# A nanobody against a polymer-forming cytoskeletal protein

A tyrosine stands on one strand of the target, a bacterial polymer-forming cytoskeletal protein, offering a ring for packing and a hydroxyl for hydrogen bonding. Leucines and several charged residues share the site.

Target sequence: MLDKAQKTGTTAIFDGISVTGNIKGSHNLYLNGQFEGTIDLTALLLVGKTGKLKGKVKAEYVIIEGEVEGKVIAHEKVELRAGGRYKGEILAPSVMISDNSFFDGVVQMLKEGTEPPPISTKIKPPEIEQSIKDLKES

Starting nanobody (VHH) sequence: QLQLVESGGGLVQAGGSMRLSCAASGSISGYAMGWHRQAPGKQRELVAAIIYKFTMYDDSVKGRFTISRDNTKNTVYLQMNSLKVEDTAVYYCARGDHPFDPPAYWGQGTQVTVSS

The predicted pose of the binder on its target:
């Protein structure tokens, strides 16, 4: 397992390893151990089934099969897959949340190339409020 | 039951090229697809994998092999260039949830033989 990840140019943190700090790079990251801190990738982050991540993430794609708490900004997509558990904020232009996952937080959909807006801890449907206002004015 | 069927193997001279195909009986979209190989007397090893646009290669094939996929045809390809005798193996197509866990589905394999 470890030899294959190293040979394919993927950085891996396996189950039983705990890391605190900052990761920045352009290689894919496979996280199956524990990490607390910041991750800034121009590549894929995969949080495996035994992976636990706490902190802040920037990546192109993020796939979550394990546990994540904090803020994730993905430039293209976040997938919370079956068995995955997420607490906190997700900012991405595309988000998939599986039937058999746990999500407690806020999702904010981004347009390509724009700064994410501030994130609310309460879920409001502002599009519904705006539609009601439009109907009243017409 | 997902089925994976490899094709395109055969005999090729060293320095030559070959393209393998893997037809899946169901969707490959969103899954990790990979090519593994097993040479005589050796363990099966990952050669290349792809999930979405992200590719991964064994160091021994980097720059020579290219994995690609066509989700509309549920087909995965391996373009093998500058073939060497040590590339001789049975090549297997596989599907898994991601590239780093053992695949859930395997094809039957196709023989690639590189002659000097």
């Amino acid at each position: 397992m470890l030899d294959k990840a190293q040979k394919t140019g993927t950085t891996a943190i396996f189950d039983g390893i705990s890391v605190t700090g900052n990761i920045k790079g352009s290689h894919n990251l496979y996280l199956n151990g524990q990490f607390e801190g910041t991750i800034d990738l121009t590549a894929l982050l995969l949080v495996g089934k035994t992976g636990k991540l706490k902190g802040k993430v920037k990546a192109e794609y993020v796939i979550i099969e394990g546990e994540v708490e904090g803020k994730v900004i993905a430039h293209e997509k976040v997938e919370l897959r079956a068995g995955g558990r997420y607490k906190g904020e997700i900012l991405a232009p595309s988000v998939m949340i599986s039937d058999n996952s746990f999500f407690d937080g806020v999702v904010q959909m981004l347009k390509e190339g724009t700064e994410p807006p501030p994130i609310s801890t309460k879920i409001k449907p502002p599009e519904i409020e705006q539609s009601i206002k439009d109907l009243k004015e017409s | 039951q997902l089925q994976l069927v490899e094709s395109g193997g055969g005999l090729v001279q060293a320095g030559g090229s070959m393209r393998l195909s893997c037809a899946a009986s169901g969707s490959i979209s969103g899954y990790a697809m990979g090519w593994h190989r097993q040479a005589p007397g050796k363990q099966r090893e990952l050669v290349a994998a792809i999930i979405y646009k992200f590719t991964m290669y064994d160091d021994s094939v980097k720059g020579r092999f290219t994995i690609s996929r066509d989700n509309t045809k549920n087909t995965v390809y391996l373009q093998m260039n500058s073939l060497k005798v040590e590339d001789t193996a049975v090549y297997y197509c596989a599907r898994g949830d991601h590239p780093f866990d053992p695949p859930a589905y395997w094809g039957q394999g196709t023989q690639v033989t590189v002659s000097s």

All structures and changes in binding here are computed predictions, not measurements. Numbering is sequential along each chain and follows no antibody scheme.

At the start, the binder's CDR3 loop meets that tyrosine, target Tyr30, through His98, Phe100 and Asp101. In CDR2, binder Tyr52 and Phe54 lie against target Tyr61, while binder Lys53 pairs with target Glu60 and Glu76. Each candidate is made from, and compared with, the best design so far, called the reference. All swaps are in the binder.

Candidate 1. Gly96Ala/Pro99Phe, in CDR3, makes predicted binding much stronger. Neither old residue touches the target consistently. In a shifted pose, Ala96 meets target Met1, while Phe99 lies against target Leu2, Tyr30 and Leu46 and hydrogen-bonds through its backbone to Met1, Leu2 and Glu65. Burying these nonpolar surfaces probably helps, though neither swap can be credited alone. Both enter the reference.

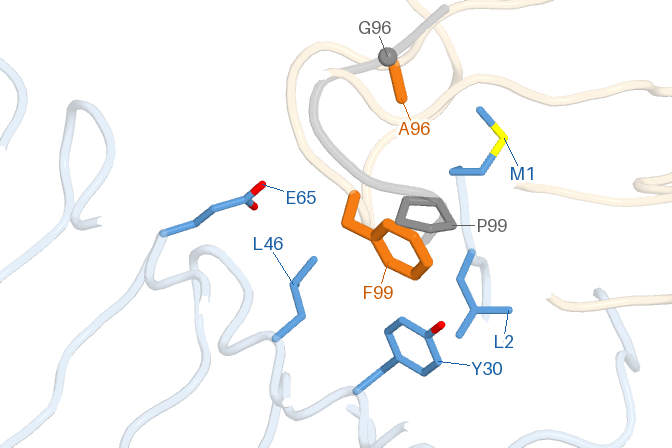
Gly96Ala/Pro99Phe, with the old binder laid onto the new pose, old side chains gray, new ones orange, and target Met1, Leu2, Tyr30, Leu46 and Glu65 blue. Here and below, any dashes link polar atoms that lie close in one sampled model; the description keeps to bonds found in a majority of the models.

Candidate 2. With Tyr52Ile in CDR2, predicted binding is stronger. Isoleucine keeps the contact with target Tyr61 but gives up Ile63 and a hydrogen bond to Glu79. Elsewhere, binder Phe100 gains target Leu46, and binder Phe99 loses its bond to target Glu65. These contacts do not readily explain the gain. The swap is carried forward.

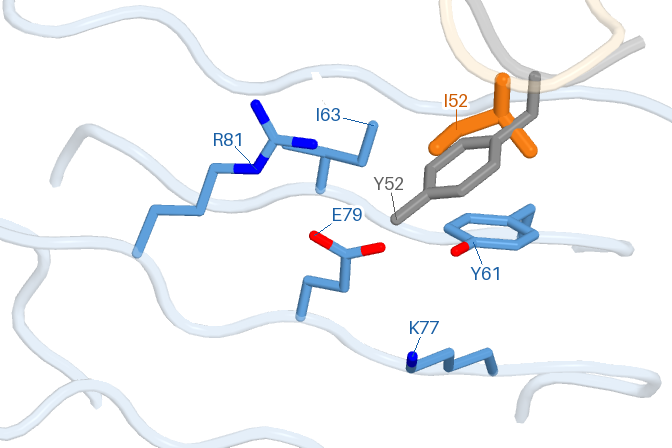
Tyr52Ile beside target Tyr61, Ile63 and Glu79.

Candidate 3. Gly34Leu/Phe99Tyr, in CDR1 and CDR3, gives much weaker predicted binding, and the reference stands. The candidate cannot be placed reliably, so its contacts are unknown. Leucine may crowd the spot where glycine grazes target Met1, or the added hydroxyl may suit the largely nonpolar patch poorly.

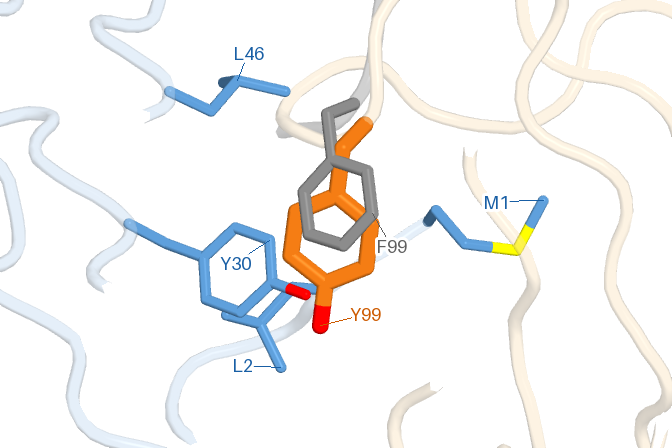
Phe99Tyr laid onto the earlier design's pose, with target Met1, Leu2, Tyr30 and Leu46.

Candidate 4. Ala32Tyr/Phe99Asn, in the same two loops, leaves predicted binding much weaker. Ala32 brushes target Met1, whereas tyrosine finds no lasting partner. Asn99 retains target Leu46 and gains a backbone bond to Glu65, but loses Met1, Leu2 and Tyr30. A small amide is plausibly a poor substitute for the ring, although either swap could contribute.

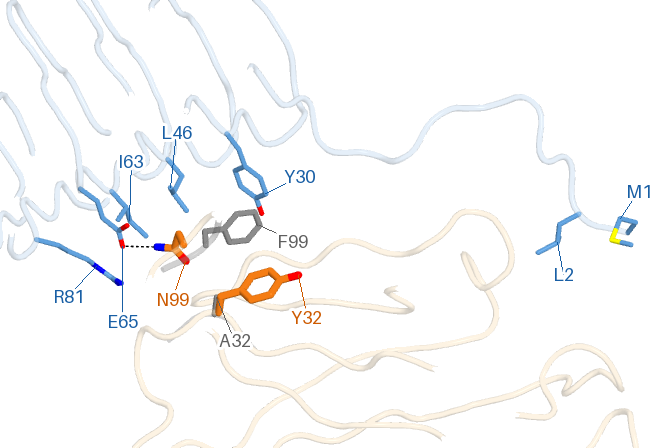
Ala32Tyr/Phe99Asn with target Met1, Leu2, Tyr30, Leu46 and Glu65.

Candidate 5. After Phe99Val/Phe100Ser in CDR3, predicted binding is much weaker. Phe100 spans target Leu2, Phe14, Tyr30, Leu31, Asn32, Leu46 and Gly48; serine instead hydrogen-bonds to target Glu65 and the Lys49 backbone. Val99 also loses target Tyr30 and the bond to Met1. The new polar contacts apparently cannot repay the lost aromatic packing.

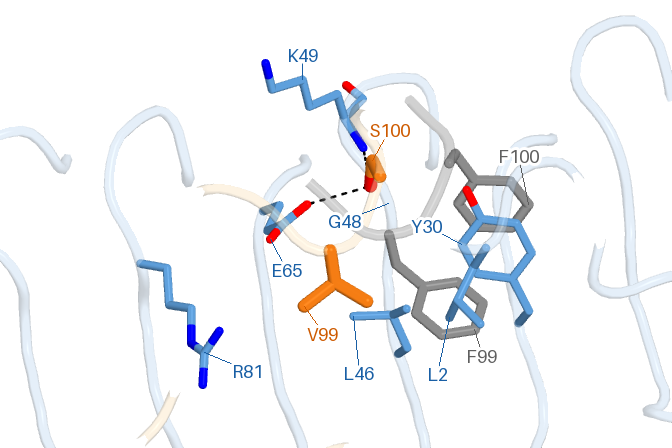
Phe99Val/Phe100Ser near target Leu2, Tyr30, Leu46, Lys49 and Glu65.

Candidate 6. Phe99Pro restores the original CDR3 residue, and predicted binding becomes much weaker. Proline keeps target Leu2 and Tyr30 but loses Leu46 and the backbone bond to Met1. Its shorter reach and missing amide hydrogen may both matter. This single swap supports a major role for Phe99 in the first candidate's gain.

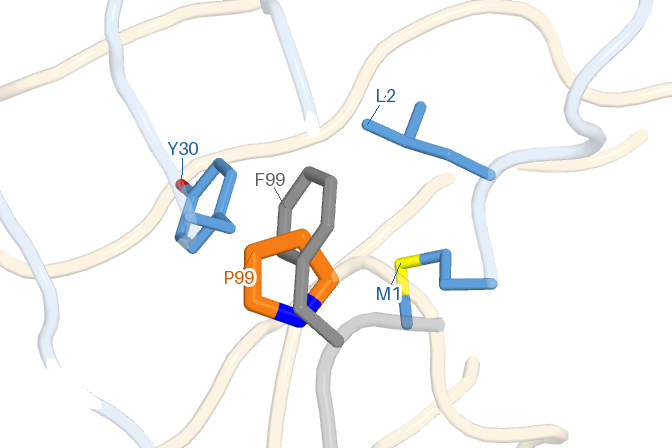
Phe99Pro, with the old binder laid onto the new pose, beside target Met1, Leu2 and Tyr30.

Candidate 7. The CDR2 pair Ile51Leu/Met56Phe yields much weaker predicted binding. Position 51 touches target Ile63 with either side chain. Phe56 keeps target Thr8 and Thr10 but loses Leu2 and Tyr30, perhaps because a rigid ring cannot follow methionine's flexible path.

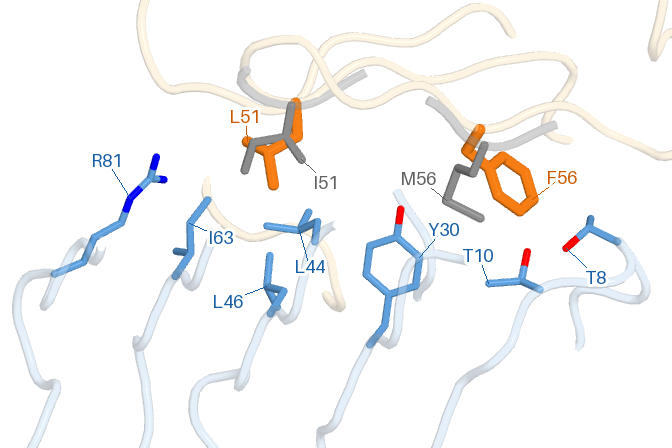
Ile51Leu/Met56Phe with target Thr8, Thr10, Tyr30 and Ile63.

Candidate 8. For Met56Ile/Pro103Gly, in CDR2 and CDR3, predicted binding is much weaker. No dependable model of the complex emerges. In the reference, Met56 touches target Leu2, Thr8, Thr10 and Tyr30, and Pro103 rests on target Met1. A branched side chain or a looser loop could disturb this arrangement.

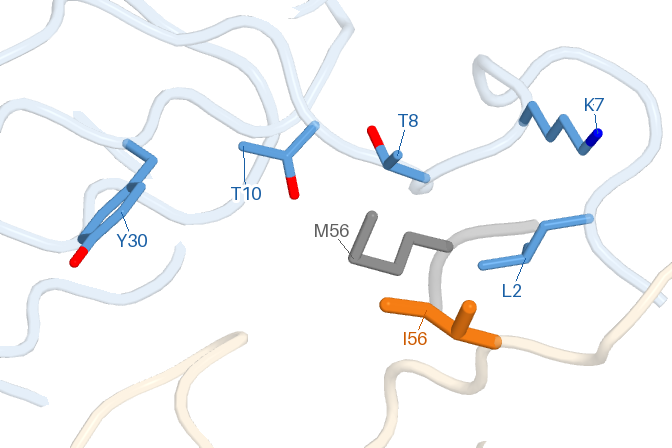
Met56Ile among target Leu2, Lys7, Thr8, Thr10 and Tyr30.

Candidate 9. Ile51Pro/Ile52Phe changes neighbors in CDR2 and makes predicted binding much weaker. The isoleucines contact target Ile63 and Tyr61 respectively, but the candidate's placement is too uncertain to assign new contacts. Proline may distort the backbone, or the ring may fit poorly.

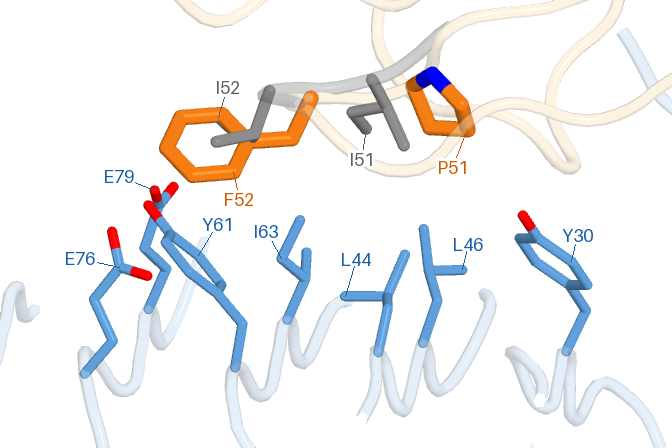
Ile51Pro/Ile52Phe laid onto the earlier design's pose, near target Tyr61 and Ile63.

Candidate 10. With Met56Phe alone in CDR2, predicted binding is weaker. The ring holds target Leu2 and Thr10 but loses Thr8 and Tyr30, and binder Asp59 loses its backbone bond to target Lys7. Again phenylalanine reaches only some of methionine's partners. The larger loss in candidate 7 suggests that Ile51Leu adds a cost there.

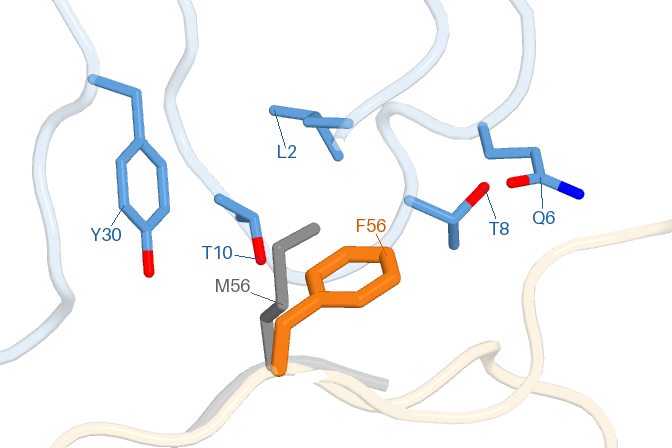
Met56Phe beside target Leu2, Gln6, Thr8, Thr10 and Tyr30.

Candidate 11. Ala94Tyr, at the base of CDR3, results in much weaker predicted binding. Alanine only skims target Met1, and tyrosine makes no consistent contact. The pose shifts, and the binder's framework Leu46 loses target Met1 and Gln6, suggesting that the added bulk acts indirectly.

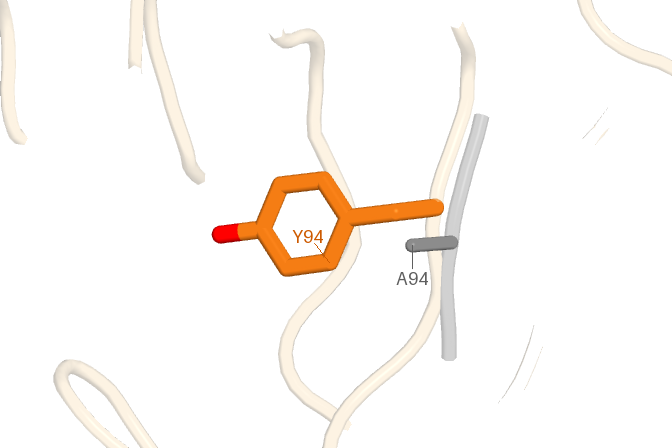
Ala94Tyr, with no target residue close enough to be drawn.

Candidate 12. Tyr57His, in CDR2, leaves predicted binding essentially unchanged. Tyrosine lies at the fringe of target Thr8 and Gly9, and histidine has no regular partner, so there is probably little to lose. The reference keeps tyrosine.

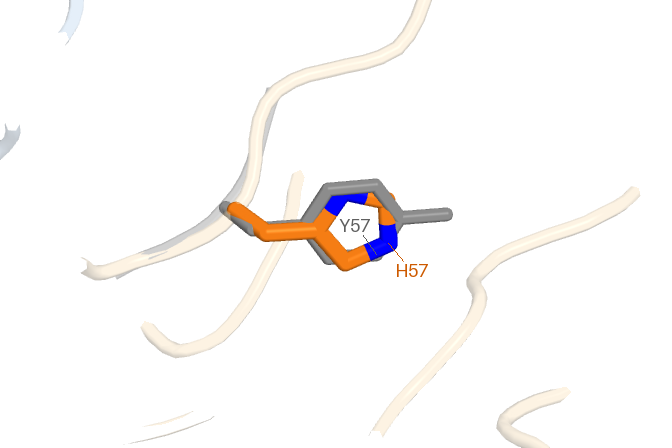
Tyr57His, with no target residue near enough to appear.

Candidate 13. When Phe99Val is made alone in CDR3, predicted binding is much weaker. Valine keeps the same target partners and backbone bonds, so these do not explain the loss. It may fill the space less completely. Elsewhere, binder Ala49 and Ile51 lose target Met1 and Ile63 respectively, and binder Asp101 loses its salt bridge to target Lys49.

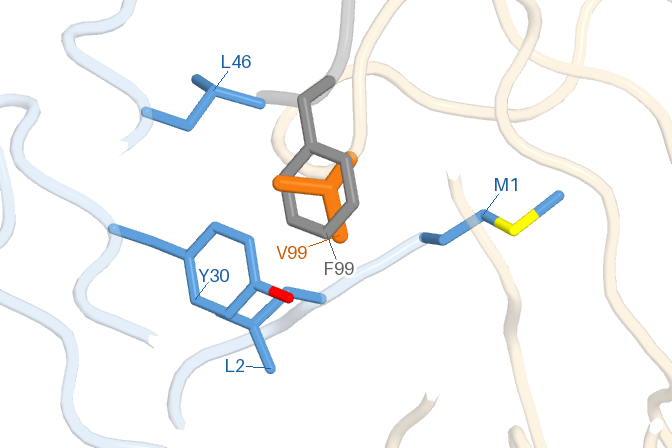
Phe99Val with target Met1, Leu2, Tyr30 and Leu46.

Candidate 14. Gly34Arg, in CDR1, produces much weaker predicted binding. Glycine's slight contact with target Met1 gives way to no lasting contact, and binder Leu46 parts from target Met1 and Gln6. A long, charged side chain may displace the target's N-terminal segment.

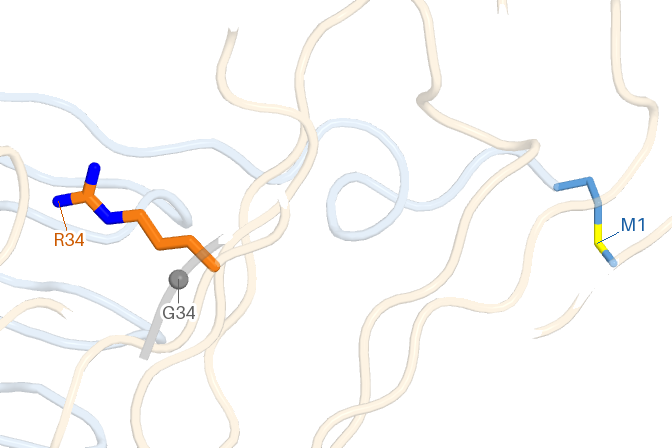
Gly34Arg beside target Met1.

Candidate 15. Asp58Tyr/His98Arg, in CDR2 and CDR3, makes predicted binding weaker. Tyr58 rests on target Lys7, which aspartate only grazes. Arg98 keeps histidine's partners, target Lys49 and Glu65, but brings a positive charge close to the lysine, whose salt bridge with binder Asp101 disappears. Repulsion is a plausible cause, though the swaps are not tested separately.

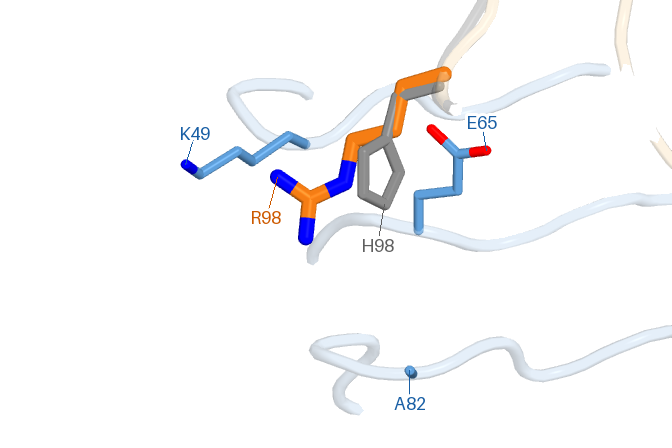
His98Arg near target Lys49, Glu65 and Ala82.

Candidate 16. With His98Asn/Phe99Pro in CDR3, predicted binding is weaker. Asn98 loses target Lys49 but hydrogen-bonds to Glu65. Pro99 still touches target Leu2 and Tyr30, without Leu46 or the backbone bonds. The loss is smaller than with Phe99Pro alone, so asparagine may partly compensate in this setting.

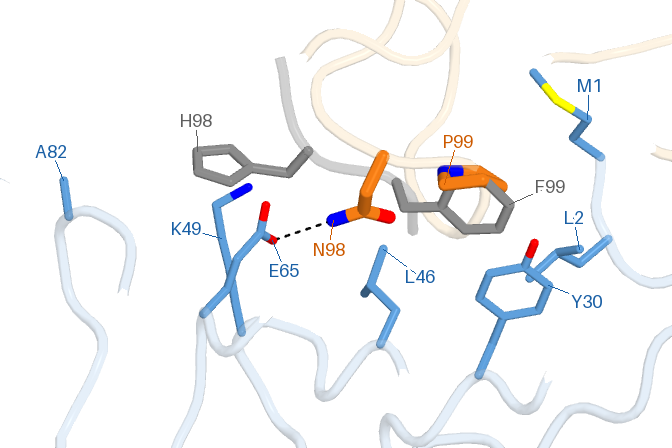
His98Asn/Phe99Pro with target Leu2, Tyr30, Leu46, Lys49 and Glu65.

Candidate 17. Gly34Lys, in CDR1, leaves predicted binding much weaker. Lysine finds no steady partner where glycine brushes target Met1. The pose shifts, and binder Leu46 again loses target Met1 and Gln6. Lack of room would account for all three replacements tried here, including uncharged leucine.

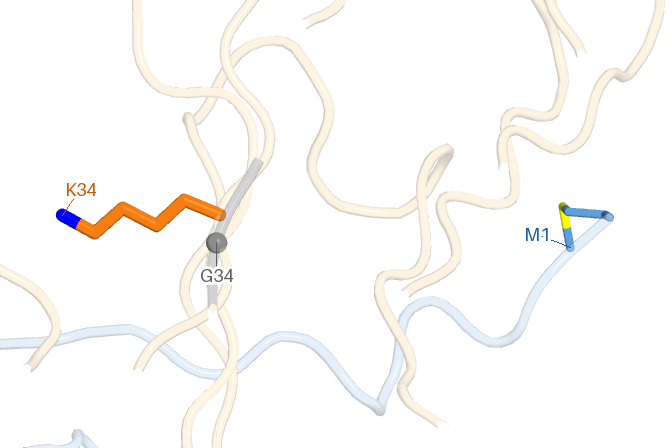
Gly34Lys beside target Met1.

The best design is candidate 2, carrying Tyr52Ile/Gly96Ala/Pro99Phe. Its interface is modelled with confidence, and its predicted binding is much stronger than the starting nanobody's.

Final sequence: QLQLVESGGGLVQAGGSMRLSCAASGSISGYAMGWHRQAPGKQRELVAAIIIKFTMYDDSVKGRFTISRDNTKNTVYLQMNSLKVEDTAVYYCARADHFFDPPAYWGQGTQVTVSS

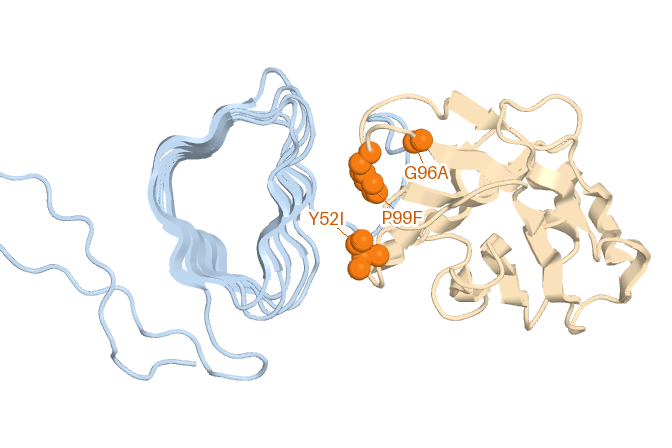
The whole final complex, with the target pale blue, the binder pale orange and side chains that differ from the start as orange spheres.

The predictions favor a binder that covers target Tyr30 and Leu46 with nonpolar side chains while holding the target's N-terminal segment. In CDR3, that means phenylalanines at 99 and 100, backbone hydrogen bonds to target Met1 and Leu2, and binder Ala96 and Pro103 against that methionine. In CDR2, they favor isoleucines at 51 and 52 facing target Ile63 and Tyr61, and a flexible methionine at 56. Binder Phe54 adds packing, and binder Lys53 and Asp101 supply salt bridges, though none of these three is varied.

The predictions disfavor smaller or polar replacements for the CDR3 rings, bulk at binder Gly34 and Ala94, and phenylalanine at 56. Less certainly, they also disfavor a positive charge beside target Lys49.